Recognition of an unannotated Actinomycetes protein by a helical minibinder

The surface that the binder covers on this target, an unannotated protein from an Actinomycetes bacterium, runs from a largely nonpolar stretch of helix across a proline-containing loop to a group of charged side chains. Structures and outcomes alike are computed, with each verdict on binding drawn from a modelled interface and none from measurement.

Target sequence: MAIIKSVLPIIQERIAKLSEVPQMVKFLFGETIEIDSESKAKISDDVSKDVLRKSLAALAPLTVWSHDSIDAALRTVLIDEMGLKPRIAFGAVRIAVTGSHISPPLFESMELLGKDRALTRIKNAI

Starting binder, 64 residues: MSEEERLARMKRMGEEAERSPEGLAAFFRVNPPAVEDRPESEEEREVWSRVLRAARRRLREAQQ

Modelled complex:
């Protein structure tokens, strides 16, 4: 009880601050992501799983984690080498990383999320 | 509204998003992300980077 009373104002302020952030960007918070059921169905096919595997392999060796380097690495493997349309290729990655098929711009989102969380989420969605 | 006017408004709202939580919320209300075939301009991507940095900053403040 005494510990709860001493930390309650801090917890209440954190809840108020979190409520001020739009739902669409809350994927930036937390280690893991829950993928909504509609989006999960969209990445259950073999092509989507291959996209995720190829993306993981292309991103893992990056030493610079920026929206430009992420963009270039994914375009090389998914568009140039696999021949996929951008909507197909990046749609699967968007769902894996943000949990939804609608998100803020993908490469900027991945840059801000950080390499470790982005790769973990891609791996978990395979 | 013209594309030039839309982008100018988007830029102004991105600045307001950095300044307040109300500005951040308004940005998403007026400029919701969408899955569209239209390519994003570099100026648009820069505004989004600015807004996403503001969102991350507020999330980090909430964790402290």
């Amino acid at each position: 009880m005494a510990i709860i009373k001493s930390v309650l104002p801090i917890i209440q302020e954190r809840i108020a601050k979190l409520s001020e952030v739009p739902q669409m960007v809350k994927f930036l918070f937390g280690e893991t992501i829950e993928i909504d059921s509609e989006s999960k169905a969209k990445i259950s096919d073999d092509v989507s799983k291959d996209v995720l595997r190829k993306s993981l392999a292309a991103l893992a060796p990056l030493t610079v984690w920026s929206h430009d380097s992420i963009d270039a690495a994914l375009r090389t493997v998914l568009i140039d080498e696999m021949g996929l349309k951008p909507r197909i290729a990046f749609g699967a990655v968007r769902i894996a990383v943000t949990g939804s098929h609608i998100s803020p711009p993908l490469f900027e989102s991945m840059e801000l999320l950080g390499k470790d969380r982005a790769l973990t989420r891609i791996k978990n969605a395979i | 509204m013209s594309e030039e006017e839309r982008l100018a408004r988007m830029k102004r709202m991105g600045e307001e998003a950095e300044r307040s939580p109300e500005g951040l919320a308004a940005f998403f209300r007026v400029n919701p992300p969408a899955v569209e075939d239209r390519p994003e301009s570099e100026e648009e991507r820069e505004v989004w980077s600015r807004v996403l940095r503001a969102a991350r900053r507020r999330l980090r403040e909430a964790q402290q």

At the outset, L24 and F28 in the binder's second helix rest on the target's P22, and binder loop residue P33 meets the target's M24, S103 and P104. The binder's third helix stretches from the target's acidic D71 and E108, past L112, to its nonpolar V21, L28 and F29. Each trial changes the working design, the best binder so far, which is initially the starting sequence.

Trial 1. L52W is strongly disfavored by the calculation. The binder's L52, in the third helix, nestles against the target's P104, E108 and L112, whereas the tryptophan variant cannot be placed on the target with confidence. The indole is probably too bulky for this site, though no reliable structure shows a clash.

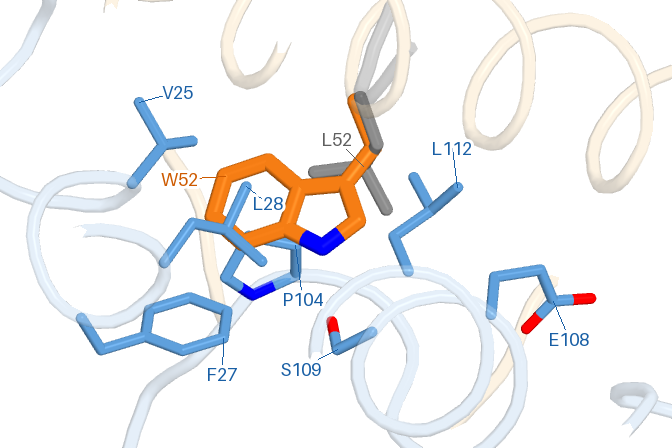
L52W laid onto the earlier pose near target P104, E108 and L112, with the old side chain gray, the new one orange and target residues blue. Dashes in these pictures mark polar contacts in a single prediction; only those that persist from model to model count as bonds in the text.

Trial 2. V35E comes out ahead in the prediction. Valine in this binder loop only grazes the target's R87 and I102; glutamate also reaches R94 and H101, just as lightly. Elsewhere, binder L24 gains target V21, and binder R45 loses its salt bridge to target D71. A negative charge near two arginines plausibly helps even without a firm ion pair. E35 joins the working design.

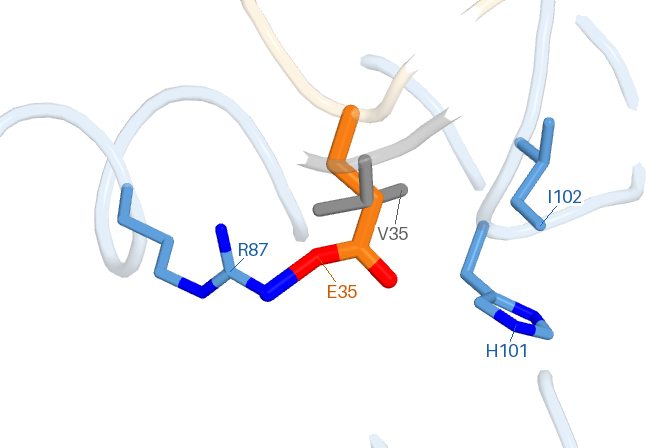
V35E with target R87, H101 and I102.

Trial 3. E40N is predicted to weaken binding greatly. The binder's loop glutamate has no lasting contact in the working design, and asparagine merely brushes the target's P105. Binder L24 loses target V21, while binder R45 gains salt bridges to target D68 and D71. These mixed effects do not explain so large a setback, and the change is dropped.

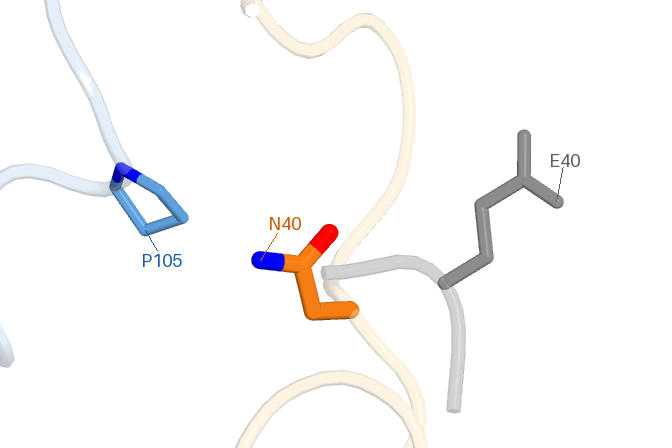
E40N with target P105.

Trial 4. P33K and L59F together come out far behind in the prediction. In the loop, lysine keeps the target's P104 but gives up the proline's contacts with M24 and S103. In the third helix, phenylalanine retains target V21 and F29 and trades L28 for L18. Losing proline may loosen the loop, or the new ring may fit poorly; the pairing leaves the cause open.

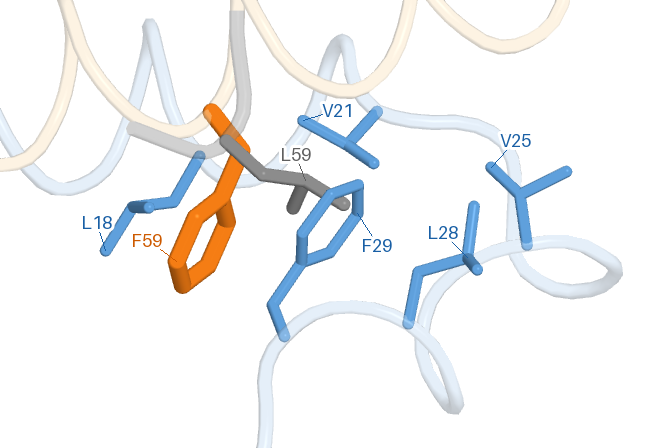
L59F with target L18, V21, L28 and F29.

Trial 5. The calculation heavily disfavors L52M. Methionine still touches the target's P104 and L112, but exchanges E108 for V25. Taken with the tryptophan result, this suggests that nonpolar character alone is insufficient and that the site suits leucine's compact, branched shape. L52 stays.

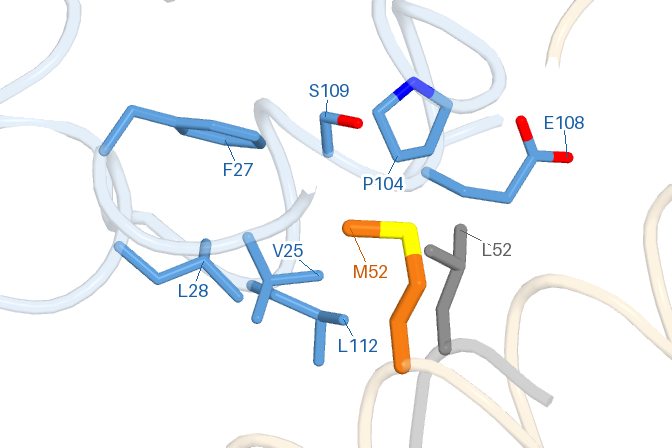
L52M with target V25, P104, E108 and L112.

Trial 6. E40N combined with L59Y is predicted to strengthen binding. Neither residue at binder position 40 holds a contact. Tyrosine keeps the target's V21 and F29 and takes P22 in place of L28, its broad ring suiting these nonpolar side chains. The binder shifts: its P21, L24 and F28 release target E20 and P22, while its A25, F28 and P33 gain target L18, V21 and I102, respectively. Since E40N alone fares badly, tyrosine is the likelier source of the gain, though the two may interact. Both changes enter the working design.

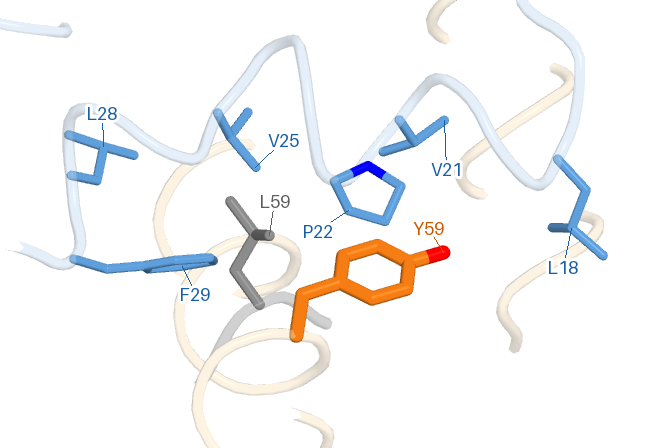
L59Y with target V21, P22, L28 and F29.

Trial 7. E42N leaves predicted binding essentially unchanged. Early in the binder's third helix, E42 hydrogen-bonds to the target's H67 but also lies near the like-charged D68. Asparagine makes no persistent contact, so a lost bond and a relieved repulsion may cancel. The working design keeps E42.

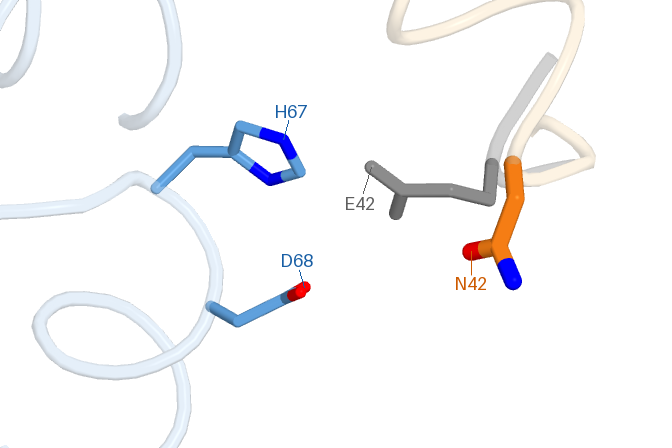
E42N with target H67 and D68.

Trial 8. R53N with R60K, both in the third helix, is sharply disfavored by the calculation. Asparagine still touches the target's L112. Lysine still touches F29 and no longer sits close to the positive R117, which might be expected to help. The contacts offer no explanation for the decline, and neither change is kept.

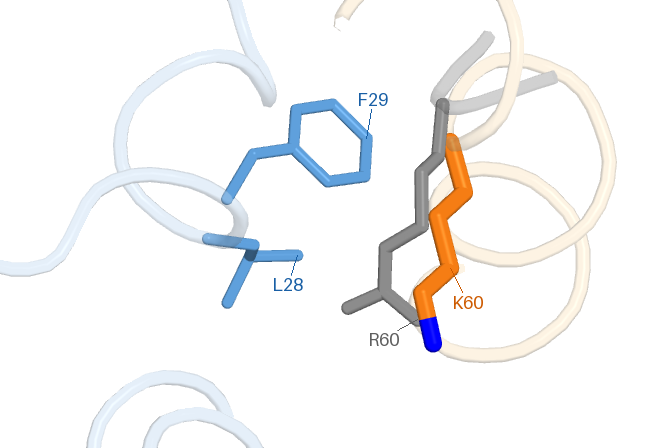
R60K with target L28 and F29.

Trial 9. R45E falls far behind in the prediction. From the third helix, the binder's R45 lies against the target's H67 and forms salt bridges with D68, D71 and E108. Glutamate loses all three and brings its own negative charge close to E108. The binder shifts, and its second helix gives up contacts with target L18 and V21. The acidic cluster appears to need a positive partner.

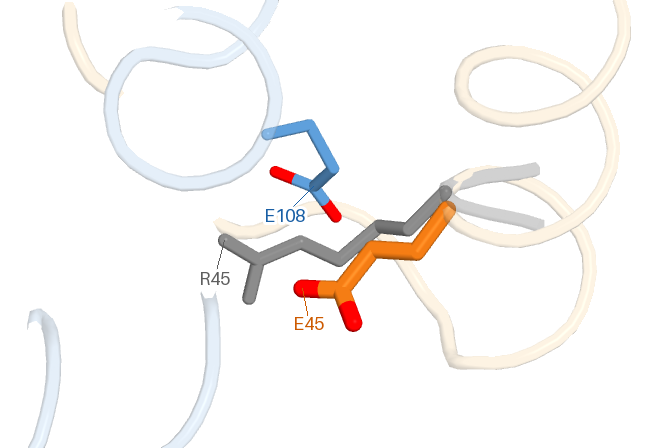
R45E with target E108, the old binder laid onto the new pose.

Trial 10. E22I paired with R45E is predicted to weaken binding severely. The binder's E22, in the second helix, has only glancing contact with the target's L18, while R45 holds the acidic cluster. With both replaced, no dependable binding arrangement emerges. Isoleucine does not rescue the charge reversal, and its own effect remains unknown.

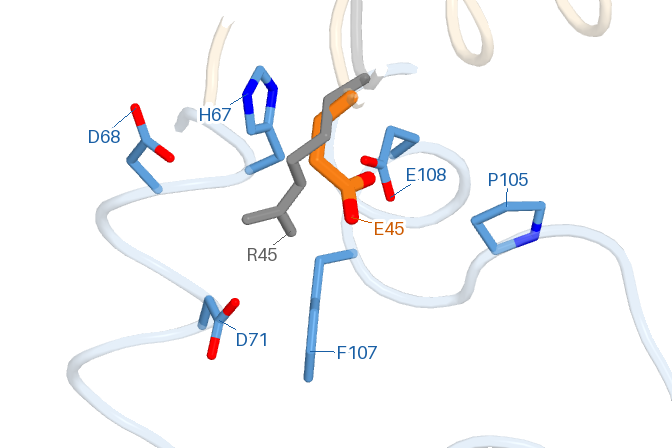
R45E laid onto the earlier pose, with target H67, D68, D71 and E108.

Trial 11. The calculation strongly disfavors E35N with D37H. In the working design, these acidic loop residues both form salt bridges, E35 with the target's R87 and D37 with its R94. D37 also hydrogen-bonds to the backbone of target L106. Asparagine makes only faint contacts, and histidine settles against target F90 and F107. Losing both ion pairs probably outweighs the new aromatic contacts, although the share of each change is unresolved.

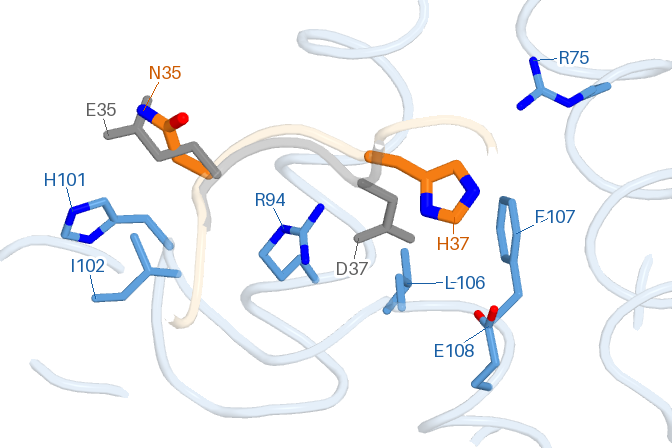
D37H and E35N with target R94, H101, L106 and F107.

Trial 12. R45Q also comes out far behind in the prediction. Glutamine preserves contact with the target's H67 and E108 but cannot form salt bridges, and the binder moves, its second helix returning to target E20 and P22. Because this replacement is neutral, the result suggests that missing the positive charge is costly even without added repulsion.

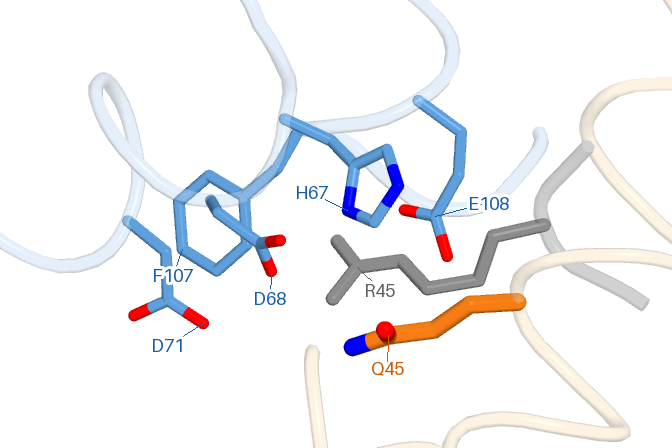
R45Q with target H67, D68, D71 and E108.

Trial 13. E36Y and L52T together are heavily disfavored by the calculation. The binder's loop residue E36 forms a salt bridge with the target's R87, and L52 rests on target P104 and E108. The variant's placement is too uncertain to assign new contacts. Tyrosine removes a charge and threonine shrinks a nonpolar side chain, and either could be responsible.

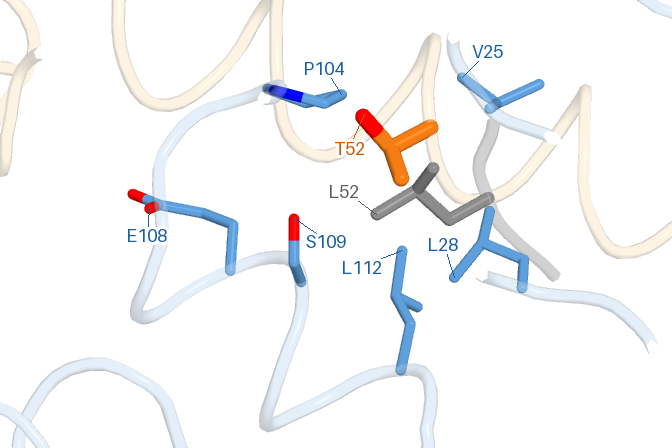
L52T with target P104, E108 and L112.

Trial 14. E35I with R45F is predicted to weaken binding by a wide margin. Isoleucine touches the target's I102 but loses the salt bridge to R87, while phenylalanine keeps only H67 of the arginine's partners. The binder shifts as well. Nonpolar contact seems a poor substitute for charge pairing at these sites, though the two effects cannot be separated.

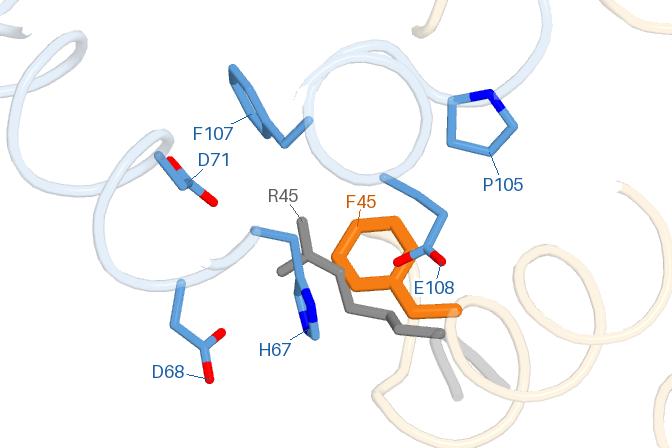
R45F with target H67, D68, D71 and E108.

Trial 15. F28W with R53L finishes far behind in the prediction. In the second helix, tryptophan keeps the target's M24 and V25, loses V21 and adds P22 and P104. Leucine, like the arginine before it, touches target L112. Binder A25 loses target L18, hinting that the larger ring displaces its helix, but R53L may also contribute.

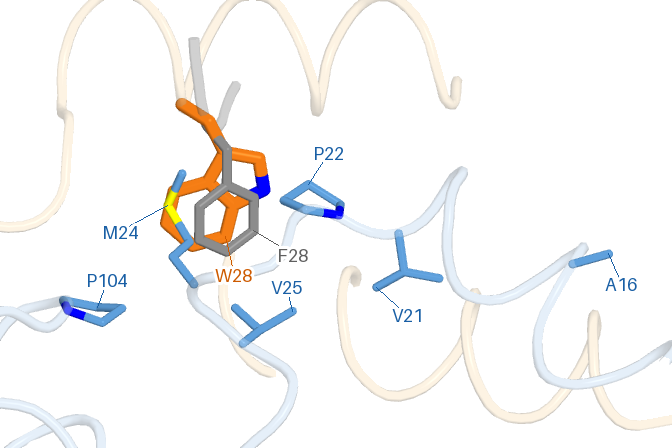
F28W with target V21, P22, M24, V25 and P104.

Trial 16. E42R with R53K comes out about level in the prediction. Arginine gives up the hydrogen bond to the target's H67 and only skims D68, while lysine maintains contact with L112. Position 42 again appears tolerant, and lysine seems an adequate stand-in at 53, at least in this pairing. The working design stays as it is.

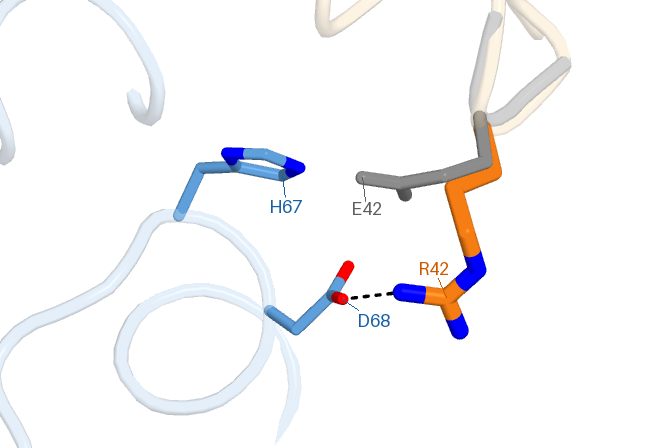
E42R with target H67 and D68.

Trial 17. Y59I is disfavored by the calculation. Isoleucine touches the target's V21, L28 and F29, as the original leucine does, and loses the tyrosine's contact with P22. The binder's second helix slides away from target L18 and V21 and back to E20 and P22. With N40 still present, this reversal supports the inference that tyrosine drives the rearrangement and the gain in trial 6.

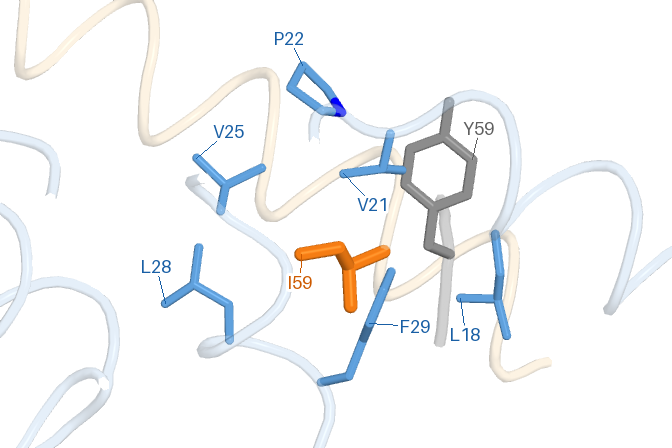
Y59I with target V21, P22, L28 and F29.

Trial 18. E35V, which restores the starting residue, is predicted to weaken binding greatly. Valine retains contact with the target's H101, but the salt bridge to R87 and a backbone hydrogen bond with R94 disappear. Neighboring binder D37 also loses target P105. This single change confirms the calculation's preference for glutamate, probably because its charge secures the loop beside the arginines.

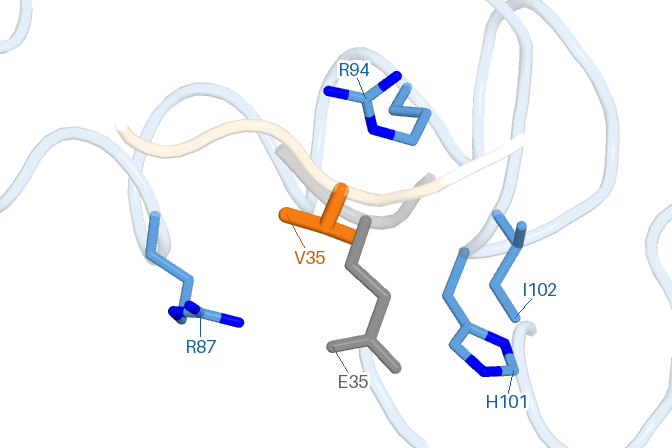
E35V with target R87, R94 and H101.

Trial 19. E35N with R45P lands far behind in the prediction. Asparagine only brushes the target's R94, H101 and I102. Proline touches H67 and E108 without forming salt bridges, and may also strain the third helix. The binder shifts, and a new salt bridge from its E36 to target K42 apparently cannot offset the losses at both charged sites.

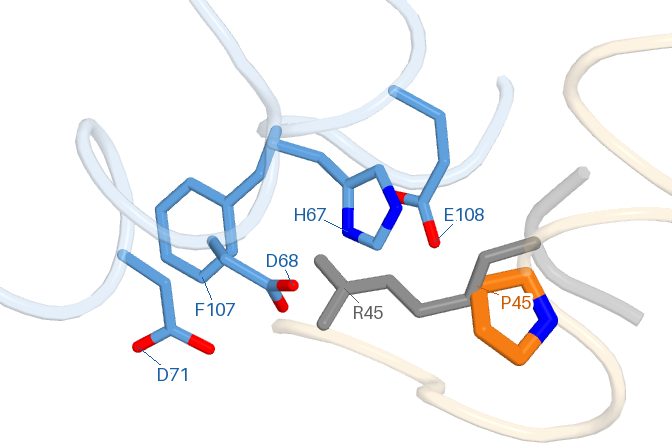
R45P with target H67, D68, D71 and E108.

The best design overall is the one from trial 6, carrying V35E, E40N and L59Y. It comes out far ahead of the starting binder in the prediction, and its interface is modelled with confidence.

Final binder: MSEEERLARMKRMGEEAERSPEGLAAFFRVNPPAEEDRPNSEEEREVWSRVLRAARRRYREAQQ

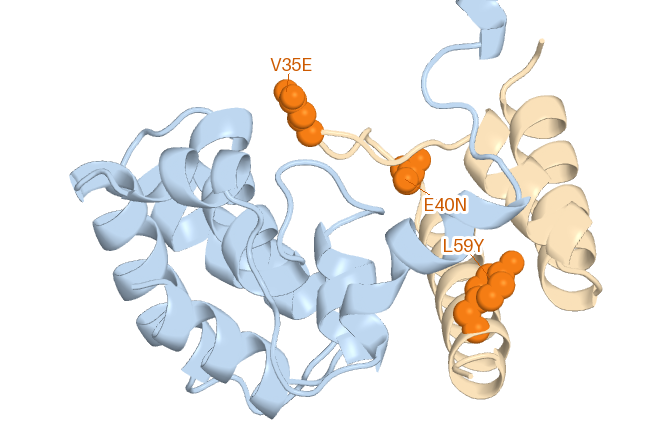
The final complex, with the target pale blue, the binder pale orange and the side chains that differ from the start as orange spheres.

The predictions favor a binder that answers two oppositely charged patches on this target. Arginine at binder position 45 engages the target's D68, D71 and E108, while an acidic binder loop meets the target's R87 and R94. Within that loop, E35 has the most direct support; E36 and D37 form salt bridges too, but are altered only alongside other residues.

On the nonpolar surface, the predictions favor particular shapes: leucine at binder position 52 against target P104, and tyrosine at 59 across target V21, P22 and F29. Binder F28 and P33 cover the region around target M24 and are reasonable to retain, on the weaker evidence of paired changes. Position 42 appears permissive, position 53 tolerates lysine in the one pairing tried, and N40 has no demonstrated benefit of its own. The changes to avoid, by these calculations, are removing or reversing the charge at 45, neutralizing 35, placing a bulkier or more flexible side chain at 52, and returning to an aliphatic residue at 59.